The target is the thiamine phosphate synthase/TenI domain-containing protein from Bacillaceae.

Target sequence: MDLHAISTGSMRPEQLAVVISELNESFDAVHLREPQWTVEQSNAFFQWYLEQTFTIKLIVNKKTPGWEAWSGTVHSPSGSVSETGGGKSIHSVNELLQAETEKAAFVISGPVLPPLSAPKQVMPLHEQREVLRCASVPVIGIGGAEKSTLNLFYERGYSGAGFLSAVMEAEEPGKVGEQLRKERDRLCTI

Starting binder sequence: MDENLTEKEKVAAWFAAVFVAGVIKRLGVSFEEAARIVYERDPSYAKALEYLLREHERERRRRRR

Structure prediction before any mutation:
Amino acid sequence: MDLHAISTGSMRPEQLAVVISELNESFDAVHLREPQWTVEQSNAFFQWYLEQTFTIKLIVNKKTPGWEAWSGTVHSPSGSVSETGGGKSIHSVNELLQAETEKAAFVISGPVLPPLSAPKQVMPLHEQREVLRCASVPVIGIGGAEKSTLNLFYERGYSGAGFLSAVMEAEEPGKVGEQLRKERDRLCTI
Amino acid sequence: MDENLTEKEKVAAWFAAVFVAGVIKRLGVSFEEAARIVYERDPSYAKALEYLLREHERERRRRRR
Repeated sequence: MDLHAISTGSMRPEQLAVVISELNESFDAVHLREPQWTVEQSNAFFQWYLEQTFTIKLIVNKKTPGWEAWSGTVHSPSGSVSETGGGKSIHSVNELLQAETEKAAFVISGPVLPPLSAPKQVMPLHEQREVLRCASVPVIGIGGAEKSTLNLFYERGYSGAGFLSAVMEAEEPGKVGEQLRKERDRLCTI
Repeated sequence: MDENLTEKEKVAAWFAAVFVAGVIKRLGVSFEEAARIVYERDPSYAKALEYLLREHERERRRRRR
């Protein structure tokens, strides 16, 4: 089961760079989604990432200005056309099937669990099950992912979990990342 | 000179240096004026820019030979 971290939409390039560095040994991917960046900030960040020897994968969301310059994996928001070999956001079985027709390599599906403090629009459990049953690509679950809920993502059959504030806004993202990886490894056994 | 910078400070200095270079390229101003412009846009780079200004002055003195 893969661990994905998603930037908050309110981070500076150096701030995100520090978090990525701390997650490199524990997480599988980080999603750059910063609609407020300038193209200059995005290009600087791409250059910085490419100069590192990280194992954590950088996935660039199309909401980030300058995404067209990224040569690696790109993520398409719901309602846009997928990039071949990229990711796509989906909210239904129909959107999953469309993403697969567009040759998306994985999908992000949700919301899986309601956030404690916000209005709850959660993908109905029967729709979650149907997405997971029908999918021919990895399905990454997003919404309500944290250490105490990671077991639910695993039990429902998600190929991974996407984390936002639980990781990106943590005082010590490196420690949180290690704890999440340990829990993932415990759930997956071997 | 010495490596008193934390990893976080080194990363901030890396980005600050790129932004300073970008300002010089766009505006044709001195290194010091570009650093002021970057600081005015984002004061959180203050420590990084001070480090870069010291390194710039050291390099300028070495070249006076």

All structures and binding effects described here are computed predictions; none has been measured.

### Variant 1: E7L/A21D

The first variant changes two positions in helix 1 of the binder, and the starting design is its parent. Glu7 becomes leucine and Ala21 becomes aspartate. In the parent, neither residue makes a lasting contact with the target.

The double mutation is predicted to improve binding by a clear margin, so both changes are carried forward and this variant becomes the parent. Leu7 now rests against the target's Ser21, while Asp21 still touches nothing steadily. A nonpolar side chain probably suits this edge of the interface better than a charged one that had no partner. Because the two mutations were made together, the gain cannot be assigned to either alone, and the contacts do not show what Asp21 contributes.

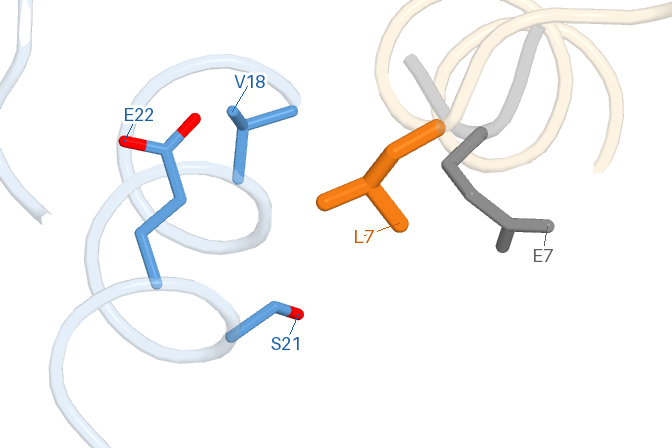
E7L on the binder near Val18, Ser21 and Glu22 of the target, with the old side chain in gray, the new one in orange and the target's residues in blue. Throughout, dashed lines are the polar contacts of just the one model drawn; the description keeps to bonds found in a majority of the models.

### Variant 2: F15Y/Y45K

Phe15 lies in the middle of helix 1 and has the broadest set of contacts in the binder: the target's Pro13, Glu14, Ala17, Ala44, Phe45 and Trp48. Tyr45, in a loop, packs against the target's Glu14 and hydrogen-bonds to it. Here Phe15 becomes tyrosine and Tyr45 becomes lysine.

The pair is predicted to destabilize the complex severely, and the parent is kept. The modelled complex is too uncertain for the new contacts to be read. One possible reason is that tyrosine brings a polar hydroxyl into a largely nonpolar pocket. Lysine could still attract Glu14 by charge but gives up the aromatic ring, and the variant does not show which mutation does the damage.

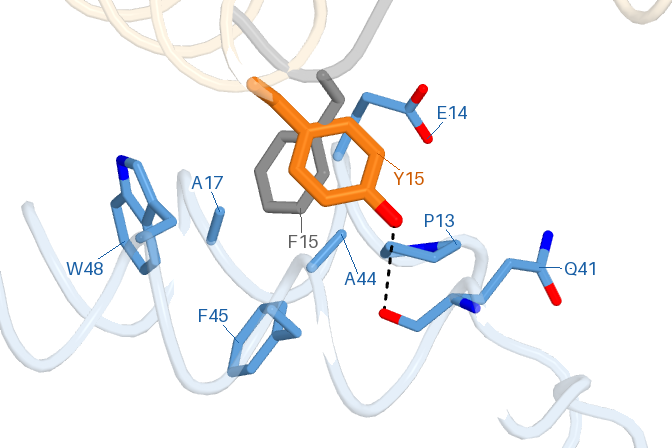
F15Y on the binder, with Pro13, Glu14, Ala17, Gln41, Ala44, Phe45 and Trp48 of the target.

### Variant 3: V18I

Val18, further along helix 1, sits at the margin of the interface, with only slight contact to the target's Ala44 and Gln47. The mutation to isoleucine adds a single methylene group and keeps the side chain nonpolar.

The change is expected to reduce affinity, plainly though not drastically, and valine stays. Ile18 makes the same slight contacts as Val18, but the neighboring Trp14 of the binder no longer packs on the target's Ala44. The extra bulk may be disturbing that neighbor, a cost that its own contacts do not repay.

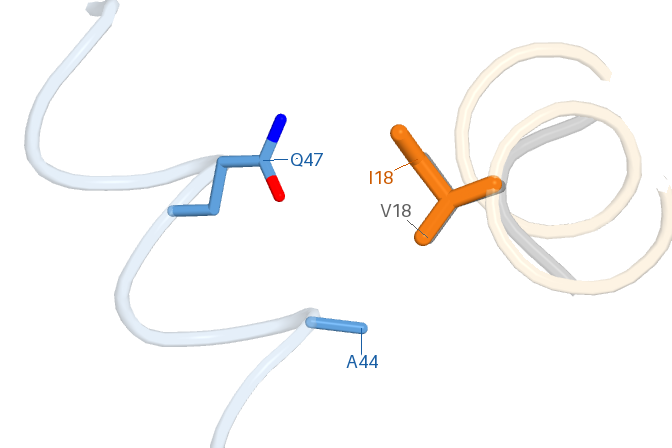
V18I on the binder, beside Ala44 and Gln47 of the target.

### Variant 4: A12G/F15Y

This variant again turns Phe15 into tyrosine, this time together with A12G. Ala12 is also in helix 1 and only grazes the target's Glu14, whereas Phe15 fills the nonpolar site formed around Pro13, Ala17, Ala44, Phe45 and Trp48.

Binding is predicted to be greatly impaired, and the parent is unchanged. Neither new residue has a dependable modelled position at the interface. Glycine generally makes a helix more flexible, so A12G could contribute to the loss. F15Y has now appeared in two strongly unfavorable combinations, which casts doubt on tyrosine here, but it has not been isolated in either.

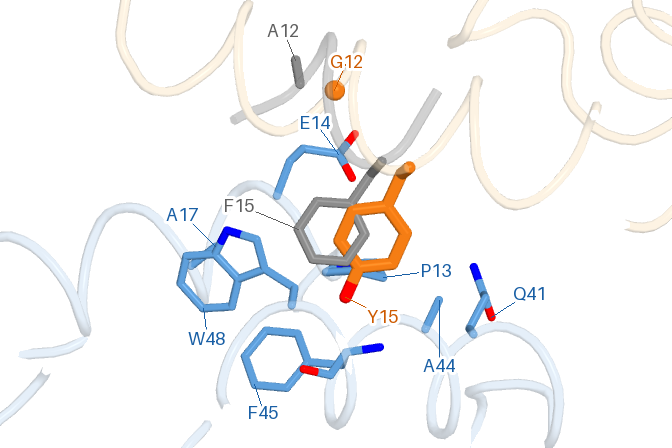
F15Y and A12G on the binder, with Pro13, Glu14, Ala17, Gln41, Ala44, Phe45 and Trp48 of the target.

### Variant 5: F15E/D42E

Phe15 is now replaced by glutamate, and Asp42 in the loop is lengthened to glutamate. In the parent, Asp42 forms a salt bridge with the target's Arg12, and Phe15 keeps its wide nonpolar contacts.

The two mutations together are predicted to destabilize the complex by a large margin, so neither is kept. No reliable contacts can be described for either glutamate. A negative charge at position 15 would be poorly matched to the nonpolar residues there and would also lie near the target's Glu14, which is a likely source of trouble. D42E preserves the charge that faces Arg12, but its own effect remains unknown.

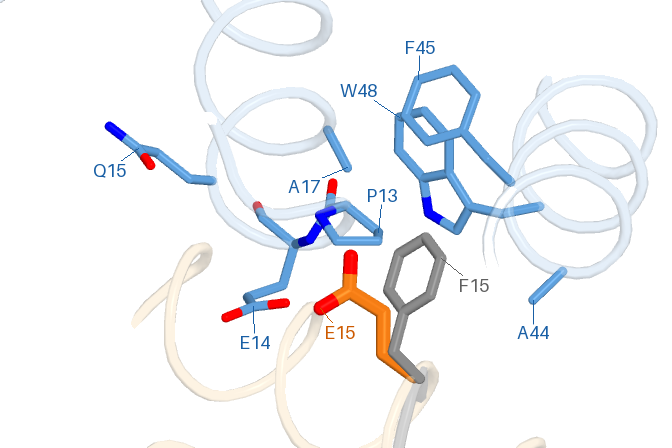
F15E on the binder, laid onto the parent's pose, with Pro13, Glu14, Gln15, Ala17, Ala44, Phe45 and Trp48 of the target.

### Variant 6: F19L

Phe19 is one helical turn beyond Phe15 in helix 1. Its ring packs against the target's Glu40, Gln41 and Ala44. Leucine keeps the position nonpolar but is smaller and has no aromatic ring.

This single mutation is expected to hurt binding badly, and phenylalanine remains in the parent. The modelled interface is not well enough defined to say what Leu19 touches. Since the side chain is still nonpolar, the likely problem is the loss of size or of the flat aromatic surface.

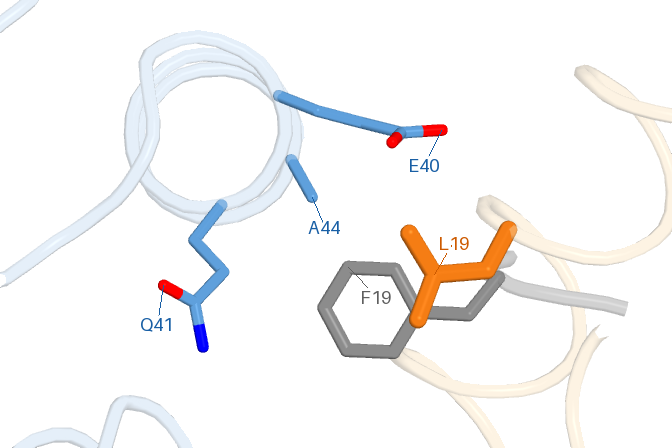
F19L on the binder, with Glu40, Gln41 and Ala44 of the target.

### Variant 7: F19L/S44E

F19L returns, now combined with a loop mutation. Ser44 of the binder hydrogen-bonds to the target's Arg12, and glutamate there would offer a negative charge to the same residue.

The combination is predicted to impair binding strongly, and the parent stands. Glu44 does pack against Arg12, but Leu19 has no steady contact with the target. Elsewhere, Val11 loses its contact with the target's Val18, and Trp14 loses both its packing on Glu51 and its hydrogen bond to it. The earlier result for F19L alone is enough to account for a large loss, probably through the missing aromatic ring. What S44E does by itself cannot be told.

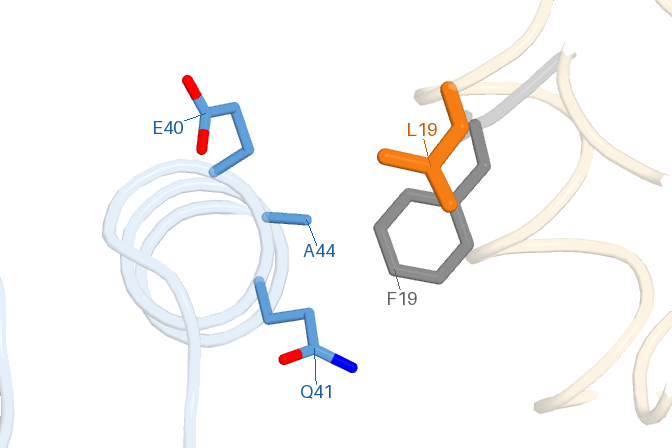
F19L on the binder, from the variant that also carries S44E, with Glu40, Gln41 and Ala44 of the target.

### Variant 8: W14F

Trp14, in helix 1, packs on the target's Ala44, Gln47, Trp48 and Glu51 and also hydrogen-bonds to Glu51. Phenylalanine is aromatic too, but smaller and unable to form that side-chain hydrogen bond.

The predicted affinity is essentially unchanged, and the parent keeps its tryptophan. Phe14 still packs on Gln47, Trp48 and Glu51. Two other binder residues gain contacts, Val11 with the target's Ala17 and Val18 with its Ala44. The retained aromatic packing, helped perhaps by these small gains, seems to offset the lost hydrogen bond.

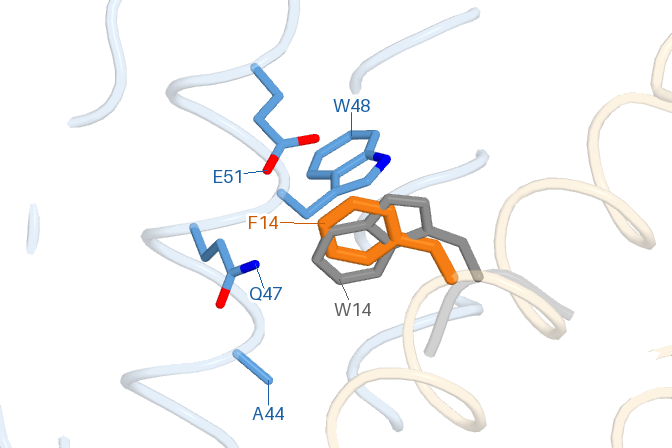
W14F on the binder, with Ala44, Gln47, Trp48 and Glu51 of the target.

### Variant 9: F15A

Here Phe15 is changed on its own, to alanine. This removes the ring that reaches the target's Pro13, Glu14, Ala17, Ala44, Phe45 and Trp48, while leaving a small nonpolar side chain.

The mutation is predicted to destabilize the complex greatly, and Phe15 is retained. The model gives no trustworthy account of what Ala15 contacts. Alanine is probably too small to fill the space left by the ring, so being nonpolar is not sufficient at this position.

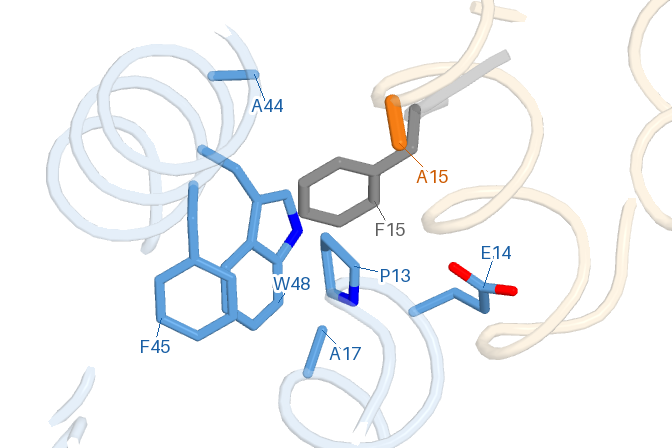
F15A on the binder, with Pro13, Glu14, Ala17, Ala44, Phe45 and Trp48 of the target.

### Variant 10: W14R

Position 14 is changed again, from tryptophan to arginine. The parent's Trp14 combines packing on the target's Ala44, Gln47, Trp48 and Glu51 with a hydrogen bond to Glu51. Arginine is long and positively charged, with the potential to pair with that glutamate.

Even so, a large drop in affinity is expected, and the mutation is not carried forward. Arg14 does form a salt bridge with Glu51, and the binder's Val18 gains packing on the target's Ala44. Packing by residue 14 on Ala44, Gln47 and Trp48 is gone, however. Taken with W14F, this suggests that aromatic surface matters more here than a polar link to Glu51.

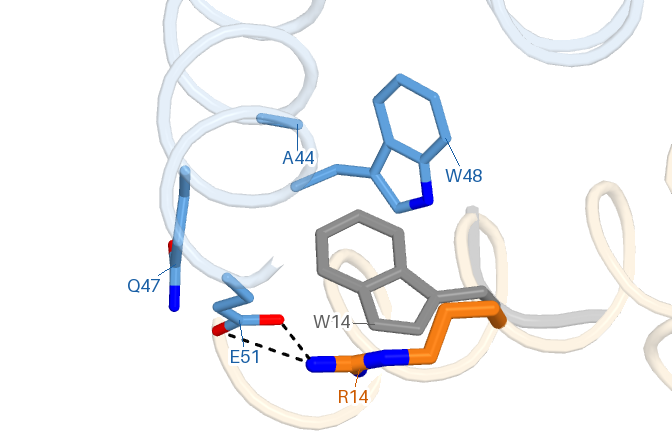
W14R on the binder, with Ala44, Gln47, Trp48 and Glu51 of the target.

### Variant 11: L7F

Leu7, inherited from the first variant, packs on the target's Ser21 near the start of helix 1. Phenylalanine offers a larger nonpolar surface at the same place.

The model predicts no meaningful change in binding, and leucine stays. Phe7 keeps the contact with Ser21 and adds one with Val18. The added contact brings no visible benefit, perhaps because leucine already meets most of the need for a nonpolar group here.

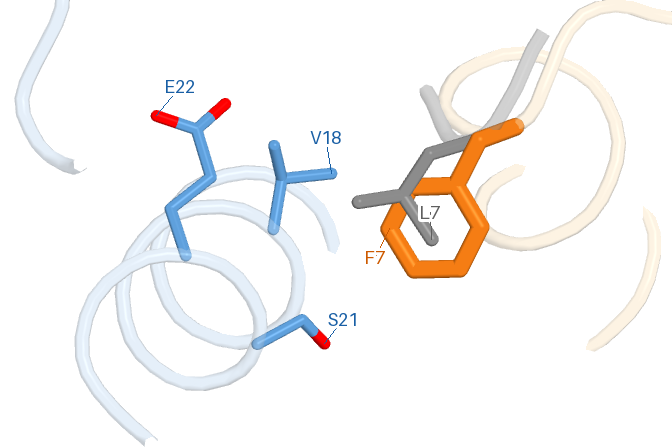
L7F on the binder, with Val18, Ser21 and Glu22 of the target.

### Variant 12: L7F/F15R

L7F is now joined by F15R. Leu7 touches the target's Ser21, and Phe15 occupies its usual site among Pro13, Glu14, Ala17, Ala44, Phe45 and Trp48.

The pair is predicted to impair binding severely, leaving the parent in place. Contacts for the two new residues cannot be assigned with confidence. As L7F alone is close to neutral, the loss points toward F15R. Arginine might attract the target's Glu14, but its charge is probably ill suited to the nonpolar surroundings.

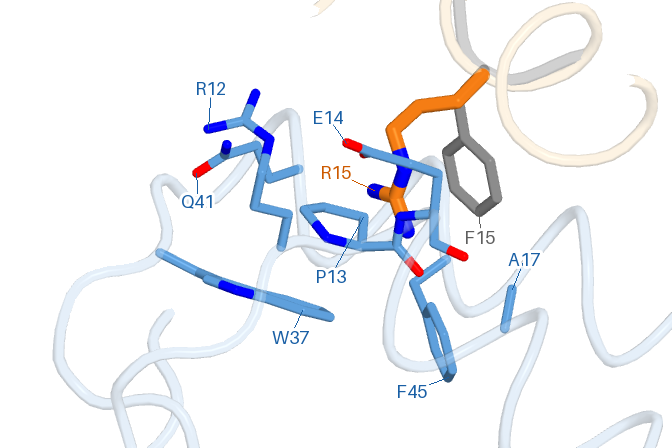
F15R on the binder, laid onto the parent's pose, with Arg12, Pro13, Glu14, Ala17, Trp37, Gln41 and Phe45 of the target.

### Variant 13: R26Y

Arg26 lies toward the end of helix 1. It forms a salt bridge with the target's Glu40 in the starting design, but in the current parent it makes only marginal contact with that residue. Tyrosine removes the positive charge and introduces an aromatic ring.

The mutation is expected to reduce affinity plainly, and arginine is kept. Tyr26 finds no lasting contact on the target. Loss of a positive charge near the acidic Glu40 is a plausible cause, although such a weak contact leaves the explanation tentative.

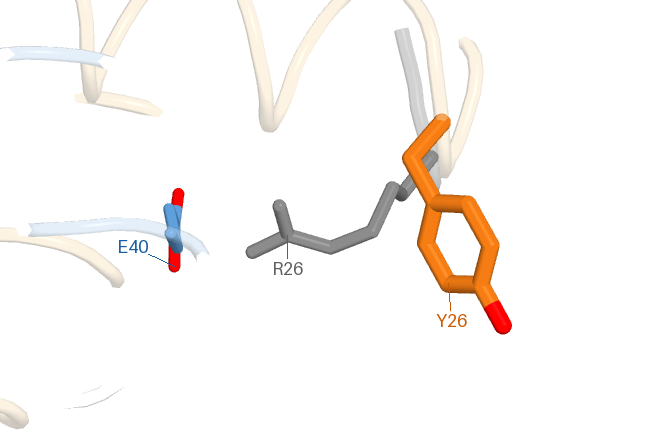
R26Y on the binder, beside Glu40 of the target.

### Variant 14: L7F/R26K

This variant combines L7F with a milder change at position 26, where lysine preserves the positive charge of arginine. The parent's Leu7 packs on the target's Ser21, and Arg26 only grazes Glu40.

Together the mutations leave predicted binding about where it was, and neither is adopted. Phe7 again reaches Val18 and Ser21, while Lys26 has no steady contact. Trp14 stops packing on Glu51, and the salt bridge from the binder's Asp42 to the target's Arg12 disappears. The contacts therefore do not explain why the prediction holds level. Retained charge at position 26 may help, in contrast to R26Y.

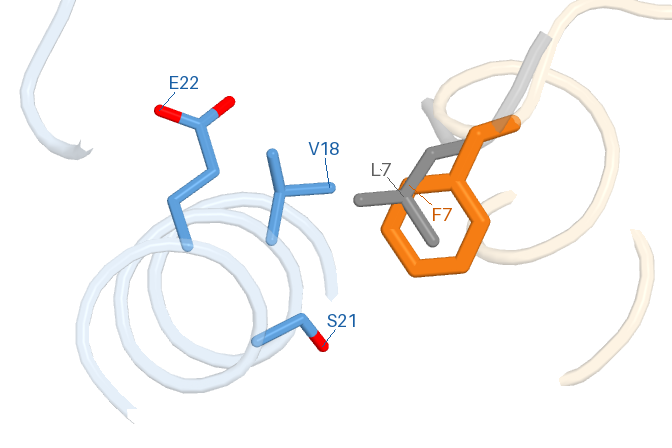
L7F on the binder, from the variant that also carries R26K, with Val18, Ser21 and Glu22 of the target.

### Variant 15: S44Y

Ser44, in the loop, is changed alone to tyrosine. In the parent, this small polar residue hydrogen-bonds to the target's Arg12.

The mutation is predicted to stabilize the complex by a clear margin, and S44Y joins E7L and A21D in the new parent. Tyr44 packs on both Arg12 and Glu14, replacing the single hydrogen bond. Its larger aromatic surface probably covers more of this polar patch than serine could.

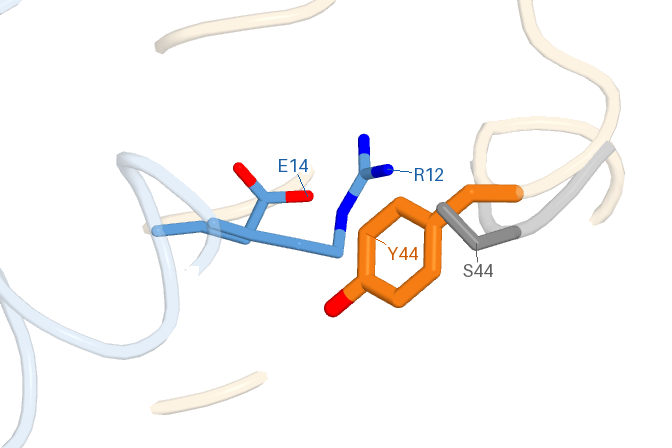
S44Y on the binder, with Arg12 and Glu14 of the target.

### Final design

The best design is this last variant, which carries E7L, A21D and S44Y. It is predicted to bind far better than the starting design.

Final binder sequence: MDENLTLKEKVAAWFAAVFVDGVIKRLGVSFEEAARIVYERDPYYAKALEYLLREHERERRRRRR

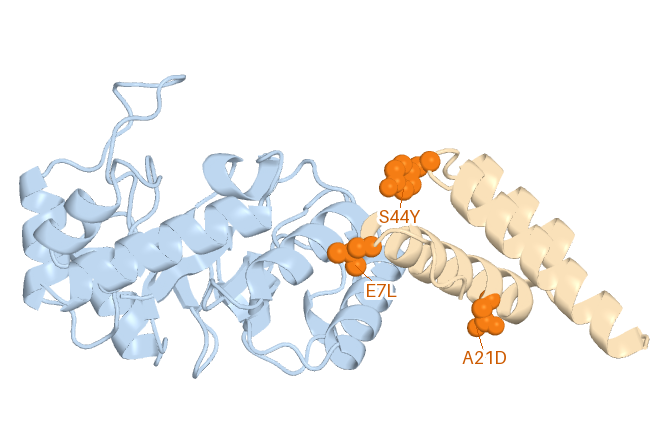
The whole final complex, with the target in pale blue, the binder in pale orange and the side chains that differ from the start as orange spheres.

### What this target favors

The predictions favor a binder whose first helix presents a nonpolar, aromatic face to the target's helices. Phe15 is the most sensitive position examined. Alanine alone is strongly unfavorable there, and tyrosine, glutamate and arginine all appear in variants that fare badly, though each was paired with another mutation. Phe19 also needs its ring, since leucine is not an adequate substitute. Position 14 accepts tryptophan or phenylalanine but not arginine, even when arginine pairs with the target's Glu51.

Around this core, the demands are looser. Leucine and phenylalanine serve about equally at position 7, and valine is preferred to isoleucine at position 18. At position 26, a positive charge appears safer than tyrosine, though the lysine result comes from a double mutation.

In the loop, a tyrosine at position 44 is favored beside the target's Arg12 and Glu14. Asp42 and Tyr45 also contact this patch in the final model, through a salt bridge to Arg12 and a hydrogen bond to Glu14 respectively. Keeping both is reasonable, but neither was tested alone. The main things to avoid are charge or lost bulk at position 15, a smaller nonaromatic residue at position 19, and giving up aromatic packing at position 14 for a salt bridge.